# Editing a minibinder against a Bacillota plasmid stabilization protein

The target is a plasmid stabilization protein from Bacillota.

Target sequence, possibly one domain of the protein: MKMEYEIIFSPRARKDFKKIDRETKTKVKEALKGILAVPPKGDIKKLKGFQGRFRLRVGYWRILYSLDRKIGELIVLEILPRKDAYK

Starting binder sequence: MEIEAEVEVENEDEVDEILALLIANLNRLRKLRLRVKTKKGHIYYFTFLDDKDGNLWRIKFFREVR

The predicted pose of the binder on its target:
């Protein structure tokens, strides 16, 4: 079976990831593995309005991402604290 | 820092351990190309690029299929 995944951190997600501590980075890595599992694991919510947009909750953090399984592409858009960051 | 390396490991659990270590330290890298081979002969590729022009990170992970 040939499975390829490309993970892209957007400019925002790249900045967000650099600011979080090592423990949180490890939790994010585990959560991303969960998203790519079959079946997907994690506290995942599909976001209305855009196809393929999701929110994954990791403790006090939320990971906003886009997933296209046809091409094996995962785009990490933002890594946000739980505060009201939906704007 | 740019790195190209090959690593032999016992099994897929050790492949996961290497990936975890690399992901935790991506901010220290500019470009990485790693080939990981298990004792059973399975080969995994992990690549990382800090794409300065796009101001984004690109990561590929896949298993070579026979």
């Amino acid at each position: 079976m040939k499975m390829e995944y490309e993970i892209i951190f957007s400019p925002r997600a790249r900045k967000d990831f650099k600011k979080i501590d090592r423990e949180t980075k490890t939790k994010v890595k585990e959560a991303l593995k969960g998203i790519l599992a079959v079946p997907p694991k994690g506290d995942i919510k599909k976001l209305k309005g855009f196809q393929g947009r999701f929110r994954l909750r990791v403790g006090y953090w939320r990971i906003l991402y886009s997933l296209d399984r046809k091409i094996g592409e995962l785009i990490v858009l933002e890594i946000l604290p739980r505060k009201d960051a939906y704007k | 820092m740019e790195i190209e390396a090959e690593v032999e490991v016992e099994n897929e659990d050790e492949v996961d351990e290497i990936l975890a270590l690399l992901i935790a330290n991506l901010n220290r890298l500019r470009k990485l190309r790693l080939r990981v081979k298990t004792k059973k002969g399975h080969i995994y590729y992990f690549t990382f690029l800090d794409d300065k022009d796009g101001n984004l990170w690109r990561i590929k992970f896949f298993r070579e299929v026979r």

All structures here are predictions, and each reported effect comes from a computed assessment of the interface rather than a measurement.

## 1. Ile23Ser and Asn27Leu

Both edits fall in the binder's helix, where Ile23 rests against target Lys29 and Asn27 only grazes target Lys18 and Lys25.

The mutant is a far poorer predicted binder, so the starting sequence remains the working design. No reliable placement on the target emerges. Losing nonpolar bulk at position 23 is a plausible cause, but the two edits cannot be separated.

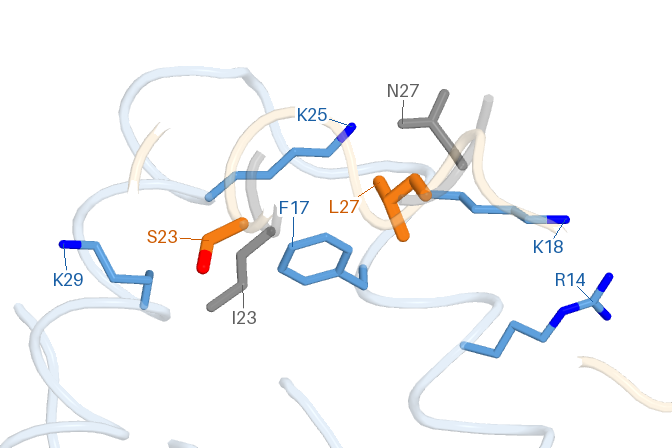
Ile23Ser and Asn27Leu laid onto the earlier design's pose, with old side chains gray, new ones orange, and target Arg14, Phe17, Lys18, Lys25 and Lys29 blue. Throughout, dashed lines are the polar contacts of just the one model drawn; the description keeps to bonds found in a majority of the models.

## 2. Ala20Thr

Ala20, on the binder's helix, sets its methyl group against target Lys29.

Computed binding goes up, and the mutant becomes the working design. Thr20 contacts target Thr26 and hydrogen-bonds to target Lys29. Binder Asp16 also gains a salt bridge to that lysine, and binder Ala24 meets target Arg22. Threonine probably suits this polar patch because it offers both a methyl and a hydroxyl with little added bulk.

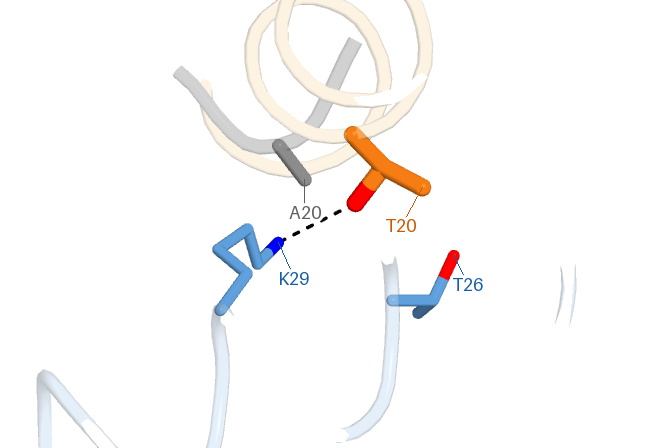
Ala20Thr with target Thr26 and Lys29.

## 3. Thr20Gln, Asp50Asn and Val65His

Binder Thr20 engages target Thr26 and Lys29. Asp50, in the binder's third strand, forms a salt bridge with target Arg14, while Val65, in a binder loop, brushes target Lys2.

Together the edits are predicted to destabilize the complex severely, and none is kept. The mutant's placement is too uncertain to assign contacts. Replacing the threonine hydroxyl and neutralizing the aspartate could each contribute.

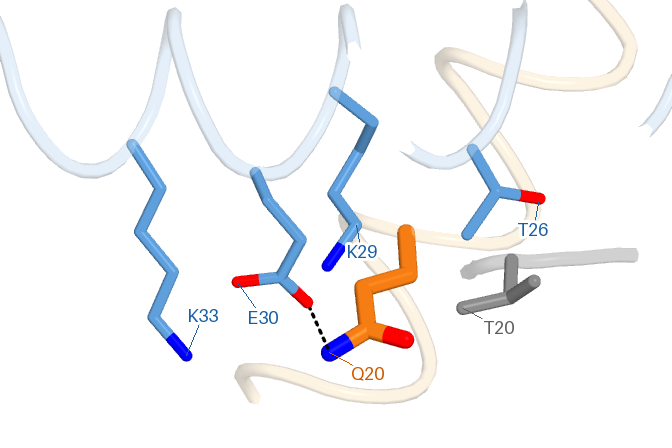
Thr20Gln with target Thr26, Lys29, Glu30 and Lys33.

## 4. Ile23Phe and Ala24Val

In the working design's helix, Ile23 now lies against target Phe17, Lys25 and Lys29, and Ala24 touches target Arg22.

This mutant outperforms the working design in silico and replaces it. Phe23 nestles among target Phe9, Phe17, Val28, Lys29 and Leu32, while Val24 reaches target Arg22 and Lys25. Binder Leu56 also picks up target Pro11. The aromatic ring likely fills a largely hydrophobic patch more fully than isoleucine does, although valine may share the credit.

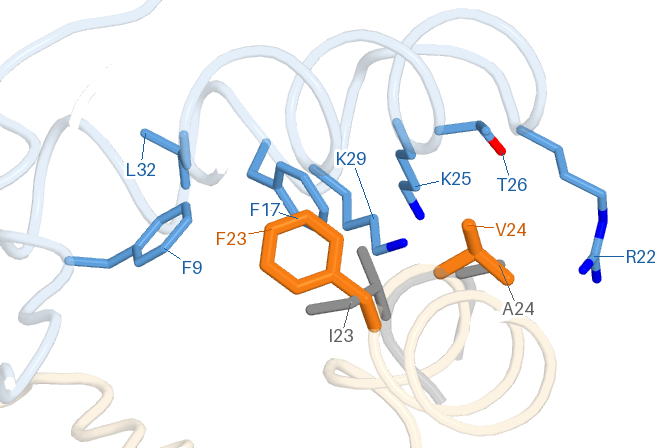
Ile23Phe and Ala24Val with target Phe9, Phe17, Arg22, Lys25, Thr26, Lys29 and Leu32.

## 5. Trp57Gln

Trp57 sits in the binder's fourth strand, which pairs with a target strand. It makes a backbone hydrogen bond with target Phe9 and lies against target Phe9, Arg14, Phe17 and Lys18.

Computed binding goes down sharply, so tryptophan stays. Gln57 preserves the backbone bond but packs only against target Arg14, and binder Asn55 loses its hydrogen bond to that arginine. New contacts elsewhere, including a backbone bond between binder Phe61 and target Tyr5, do not compensate. Strand pairing apparently needs the support of the broad indole ring.

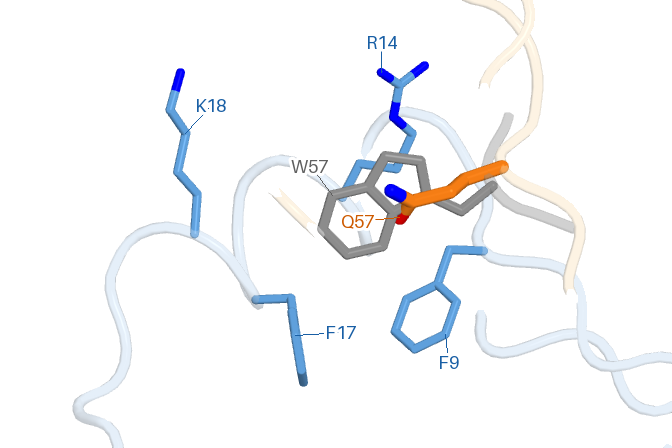
Trp57Gln with target Phe9, Arg14, Phe17 and Lys18.

## 6. Thr20Trp, Trp57Tyr and Arg58Met

Binder Thr20 hydrogen-bonds to target Lys29. In the binder's fourth strand, Trp57 covers the patch around target Phe9, and Arg58 forms a salt bridge with target Glu6.

The combination badly underperforms in silico and is dropped. The binder shifts: Tyr57 now meets target Glu6 and Ile8, while Met58 pairs with the backbone of target Ile7 and touches target Phe9. Trp20 reaches target Ile7, Lys29, Leu32, Lys33 and Leu36, but binder Asp16 loses its salt bridges. The new packing probably cannot repay the altered strand register and lost charge pairs, though which edit drives the shift is unclear.

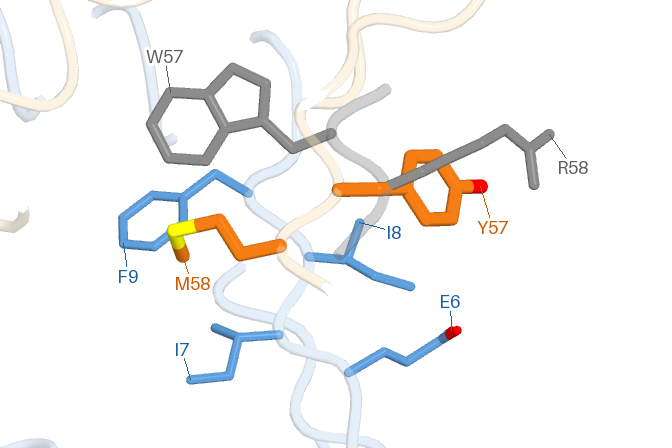
Trp57Tyr and Arg58Met with target Glu6, Ile7, Ile8 and Phe9, the old binder laid onto the new pose.

## 7. Val24Pro, Asn27Asp and Leu56Ile

On the binder's helix, Val24 contacts target Arg22 and Lys25, and Asn27 contacts target Lys18. Leu56, in its fourth strand, rests on target Ile8, Ser10 and Pro11.

These edits are predicted to stabilize the complex, and all three enter the working design. Pro24 keeps valine's partners, Asp27 adds a salt bridge to target Lys25, and Ile56 retains target Ile8 and Pro11. Binder Asn55 gains a backbone hydrogen bond to target Arg14, while binder Phe23 and Trp57 lose target Phe9 and Lys18, respectively. A negative charge beside two target lysines is an appealing explanation, but no mutant isolates it.

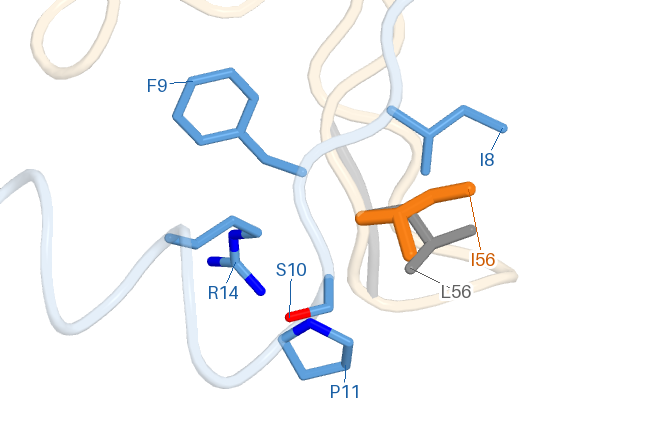
Leu56Ile with target Ile8, Phe9, Ser10, Pro11 and Arg14.

## 8. Asp50Thr and Val65Trp

Binder Asp50 by now only skims target Arg14, and binder Val65 leans on target Lys2.

The result is a much poorer predicted binder, and the working design stands. Thr50 has no consistent target partner, Trp65 scarcely reaches target Lys2, and binder Ile56 loses target Ile8. These modest contact changes do not readily explain so large a fall.

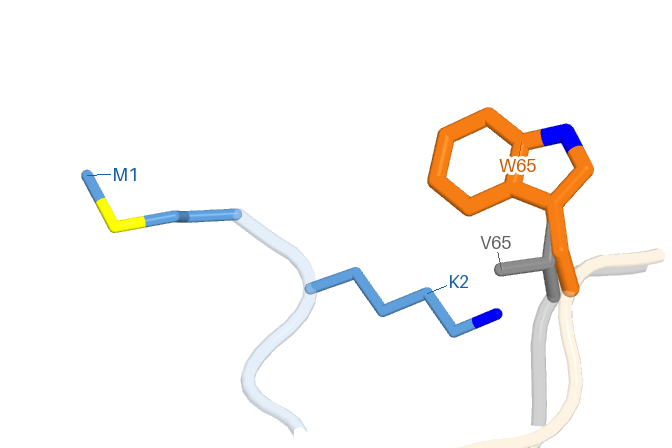
Val65Trp with target Met1 and Lys2.

## 9. Pro24Val, Phe48Tyr and Trp57Gly

Binder Pro24 touches target Arg22 and Lys25, whereas Phe48, in the binder's third strand, has no lasting target contact. Binder Trp57 covers target Phe9, Arg14 and Phe17.

Computed binding drops steeply, and the edits are discarded. Val24 adds a contact with target Thr26, and Tyr48 hydrogen-bonds to target Arg14, but Gly57 keeps only the backbone bond to target Phe9. The missing indole is the leading suspect, given mutant 5.

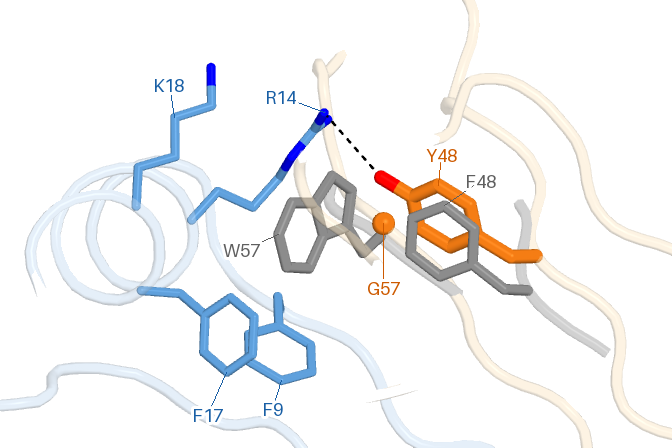
Trp57Gly and Phe48Tyr with target Phe9, Arg14, Phe17 and Lys18.

## 10. Asn55Gly and Trp57Gly

In the binder's fourth strand, Asn55 touches target Pro11 and hydrogen-bonds to target Arg14, while Trp57 lies against target Phe9, Arg14 and Phe17.

The double edit is predicted to destabilize the complex greatly and is not carried forward. No dependable bound arrangement appears. The glycines remove side-chain contacts and may also loosen the strand, since glycine makes a backbone more flexible.

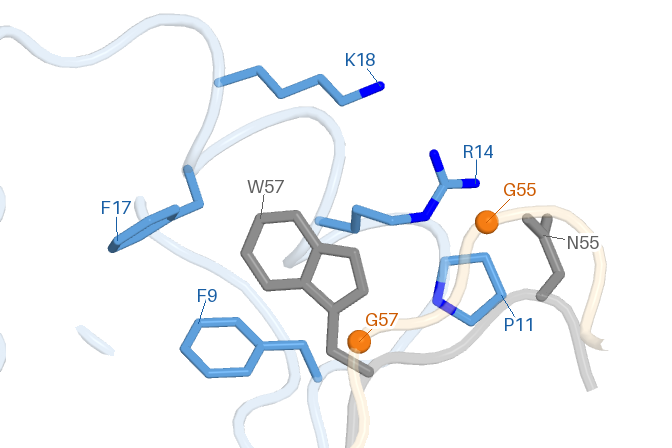
Asn55Gly and Trp57Gly with target Phe9, Pro11, Arg14, Phe17 and Lys18.

## 11. Trp57Gly

Here the only change is at binder Trp57, whose ring contacts target Phe9, Arg14 and Phe17.

The mutant underperforms in silico by a wide margin, leaving the working design unchanged. Its position on the target is uncertain. This edit alone therefore suffices for a large predicted loss, probably through lost packing, and could account for mutants 9 and 10 without their other edits.

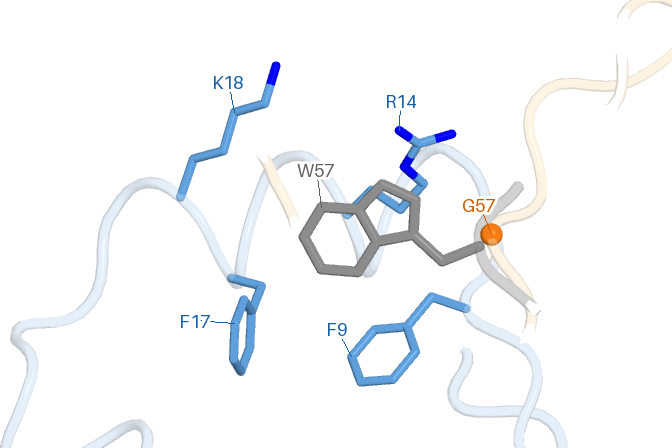
Trp57Gly with target Phe9, Arg14, Phe17 and Lys18.

## 12. Phe23Tyr, Asn25Asp and Ile59Val

On the binder's helix, Phe23 sits among target Phe17, Val28, Lys29 and Leu32, and Asn25 hydrogen-bonds to target Arg22. Ile59, in its fourth strand, pairs with the backbone of target Ile7 and touches target Phe9.

This is a far poorer predicted binder, and it is set aside. Asp25 gains a salt bridge to target Arg22, but Tyr23 loses target Val28 and Leu32, and Val59 loses target Phe9. A hydroxyl is costly to bury and valine has less reach than isoleucine, so either edit could erode the hydrophobic packing.

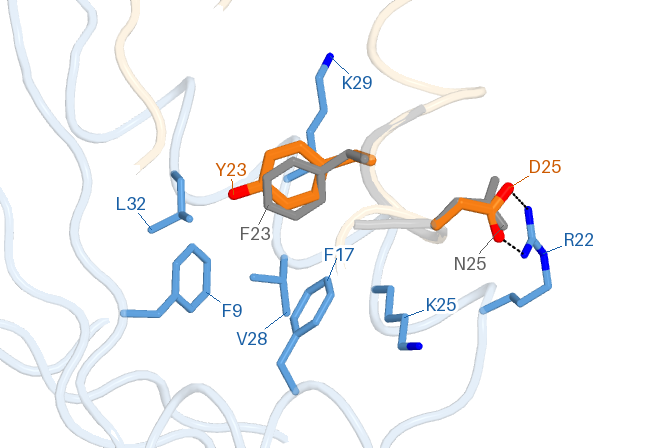
Phe23Tyr and Asn25Asp with target Phe9, Phe17, Arg22, Lys25, Val28, Lys29 and Leu32.

## 13. Pro24Val and Trp57Gly

Binder Pro24 lies beside target Arg22 and Lys25, and binder Trp57 spans target Phe9, Arg14 and Phe17.

Computed binding goes far down, and neither edit is retained. Gly57 holds just the backbone bond to target Phe9. Val24 adds target Thr26 and binder Phe23 regains target Phe9, yet, as in mutant 9, extra helix contacts seem unable to replace the tryptophan.

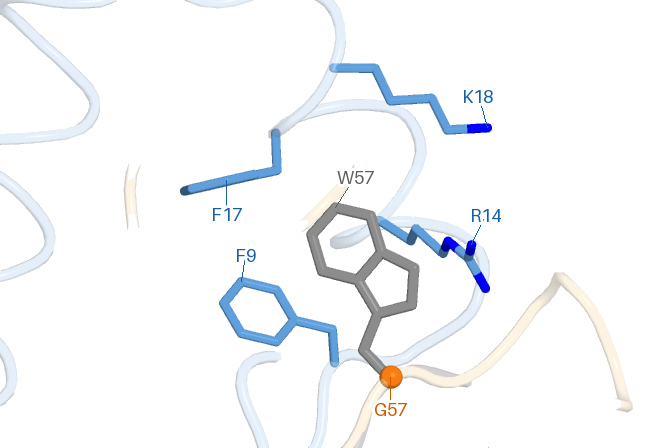
Trp57Gly in this double mutant, with target Phe9, Arg14, Phe17 and Lys18.

## 14. Leu19Phe and Ile59Leu

Leu19, on the binder's helix, makes only glancing contact with target Lys29. Binder Ile59 bonds to the backbone of target Ile7 and rests against target Phe9.

The pair underperforms in silico and is not adopted. Phe19 remains peripheral, while Leu59 keeps isoleucine's contacts and adds packing against target Ile7. Binder Val65 loses target Lys2. The contacts offer no clear explanation, though β-branched isoleucine generally favors strands more than leucine does.

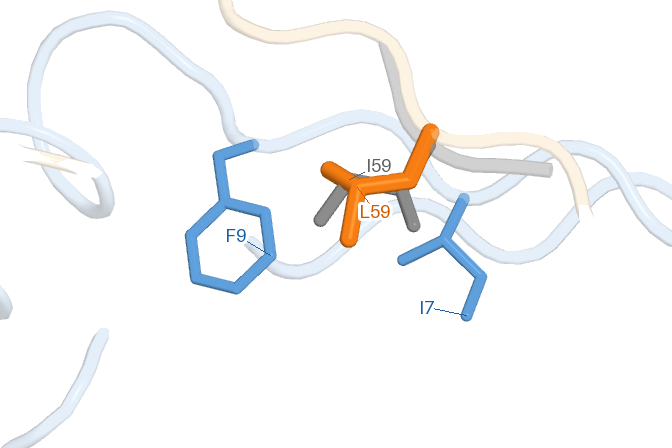
Ile59Leu with target Ile7 and Phe9.

## 15. Phe23Val and Pro24Ala

These positions are neighbors on the binder's helix. Phe23 contacts target Phe17, Val28, Lys29 and Leu32, and Pro24 contacts target Arg22 and Lys25.

The edits are predicted to destabilize the complex, so the working design stays. Val23 touches target Phe17, Lys25 and Lys29 but misses target Val28 and Leu32, and Ala24 keeps only target Arg22. The smaller side chains probably leave this surface underfilled, consistent with mutant 4, although both positions again change together.

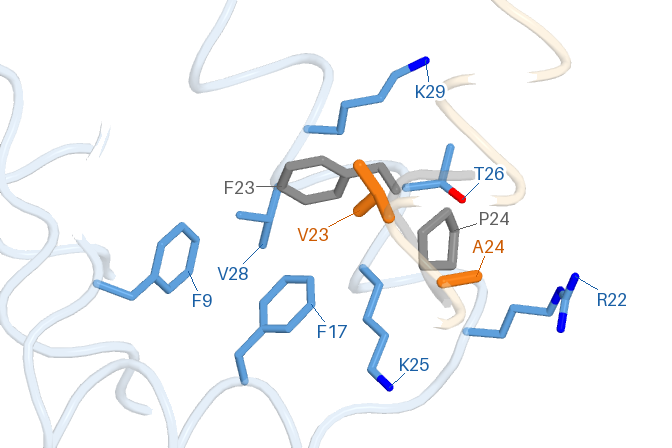
Phe23Val and Pro24Ala with target Phe9, Phe17, Arg22, Lys25, Thr26, Val28 and Lys29.

## 16. Asp16Val

Asp16, on the binder's helix, forms salt bridges with target Lys29 and Lys33 while sitting near the like-charged target Glu30.

Computed binding goes down, and aspartate is kept. Val16 hardly reaches target Lys29, and the salt bridges are gone. Attraction to the lysines apparently outweighs any repulsion from the glutamate.

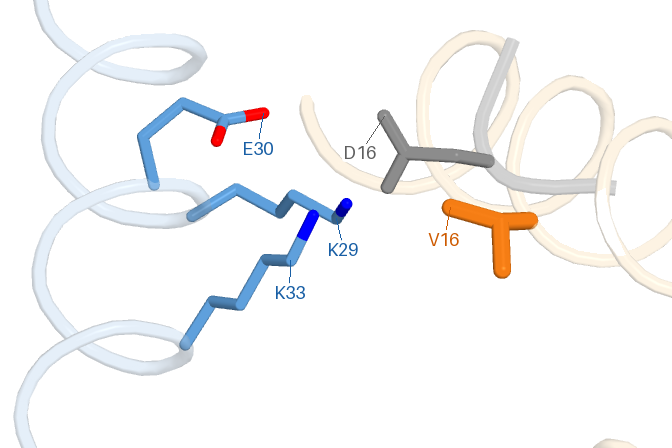
Asp16Val with target Lys29, Glu30 and Lys33.

## What the predictions favor

The best design overall is mutant 7, a far better predicted binder than the start, with a confidently modelled interface. It carries Ala20Thr, Ile23Phe, Ala24Pro (by way of valine), Asn27Asp and Leu56Ile.

Final binder sequence: MEIEAEVEVENEDEVDEILTLLFPNLDRLRKLRLRVKTKKGHIYYFTFLDDKDGNIWRIKFFREVR

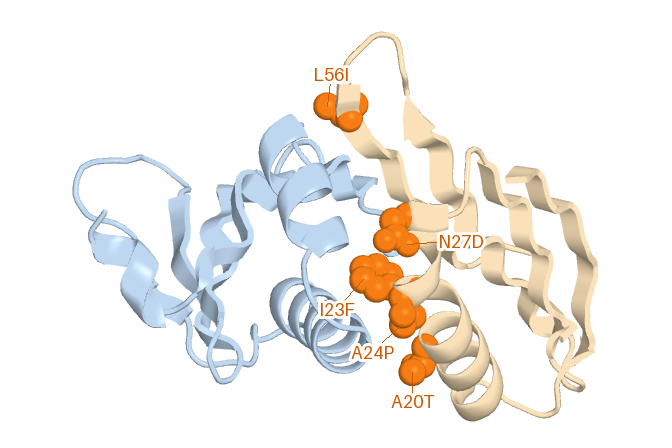
The final complex, with the target pale blue, the binder pale orange, and side chains that differ from the start as orange spheres.

The predictions favor a binder strand whose positions 57 and 59 pair with the backbone of target Phe9 and Ile7. Tryptophan at binder position 57, covering target Phe9, Arg14 and Phe17, is the best-supported requirement. Binder Asn55 hydrogen-bonds to target Arg14, binder Ile56 and Ile59 supply nonpolar packing, and binder Arg58 pairs with target Glu6, though none of these is tested alone.

On the binder's helix, single edits support aspartate at 16, facing target Lys29 and Lys33, and a small hydrogen-bonding threonine at 20. Combined edits suggest a large nonpolar ring at 23, compact proline at 24, and an acid at 27 near target Lys25.

The predictions argue against shrinking binder Trp57 or making binder Asp16 nonpolar. More tentatively, they disfavor smaller or more polar residues at binder position 23, edits that shift the strand register, and replacing binder Asp50 and Val65 together.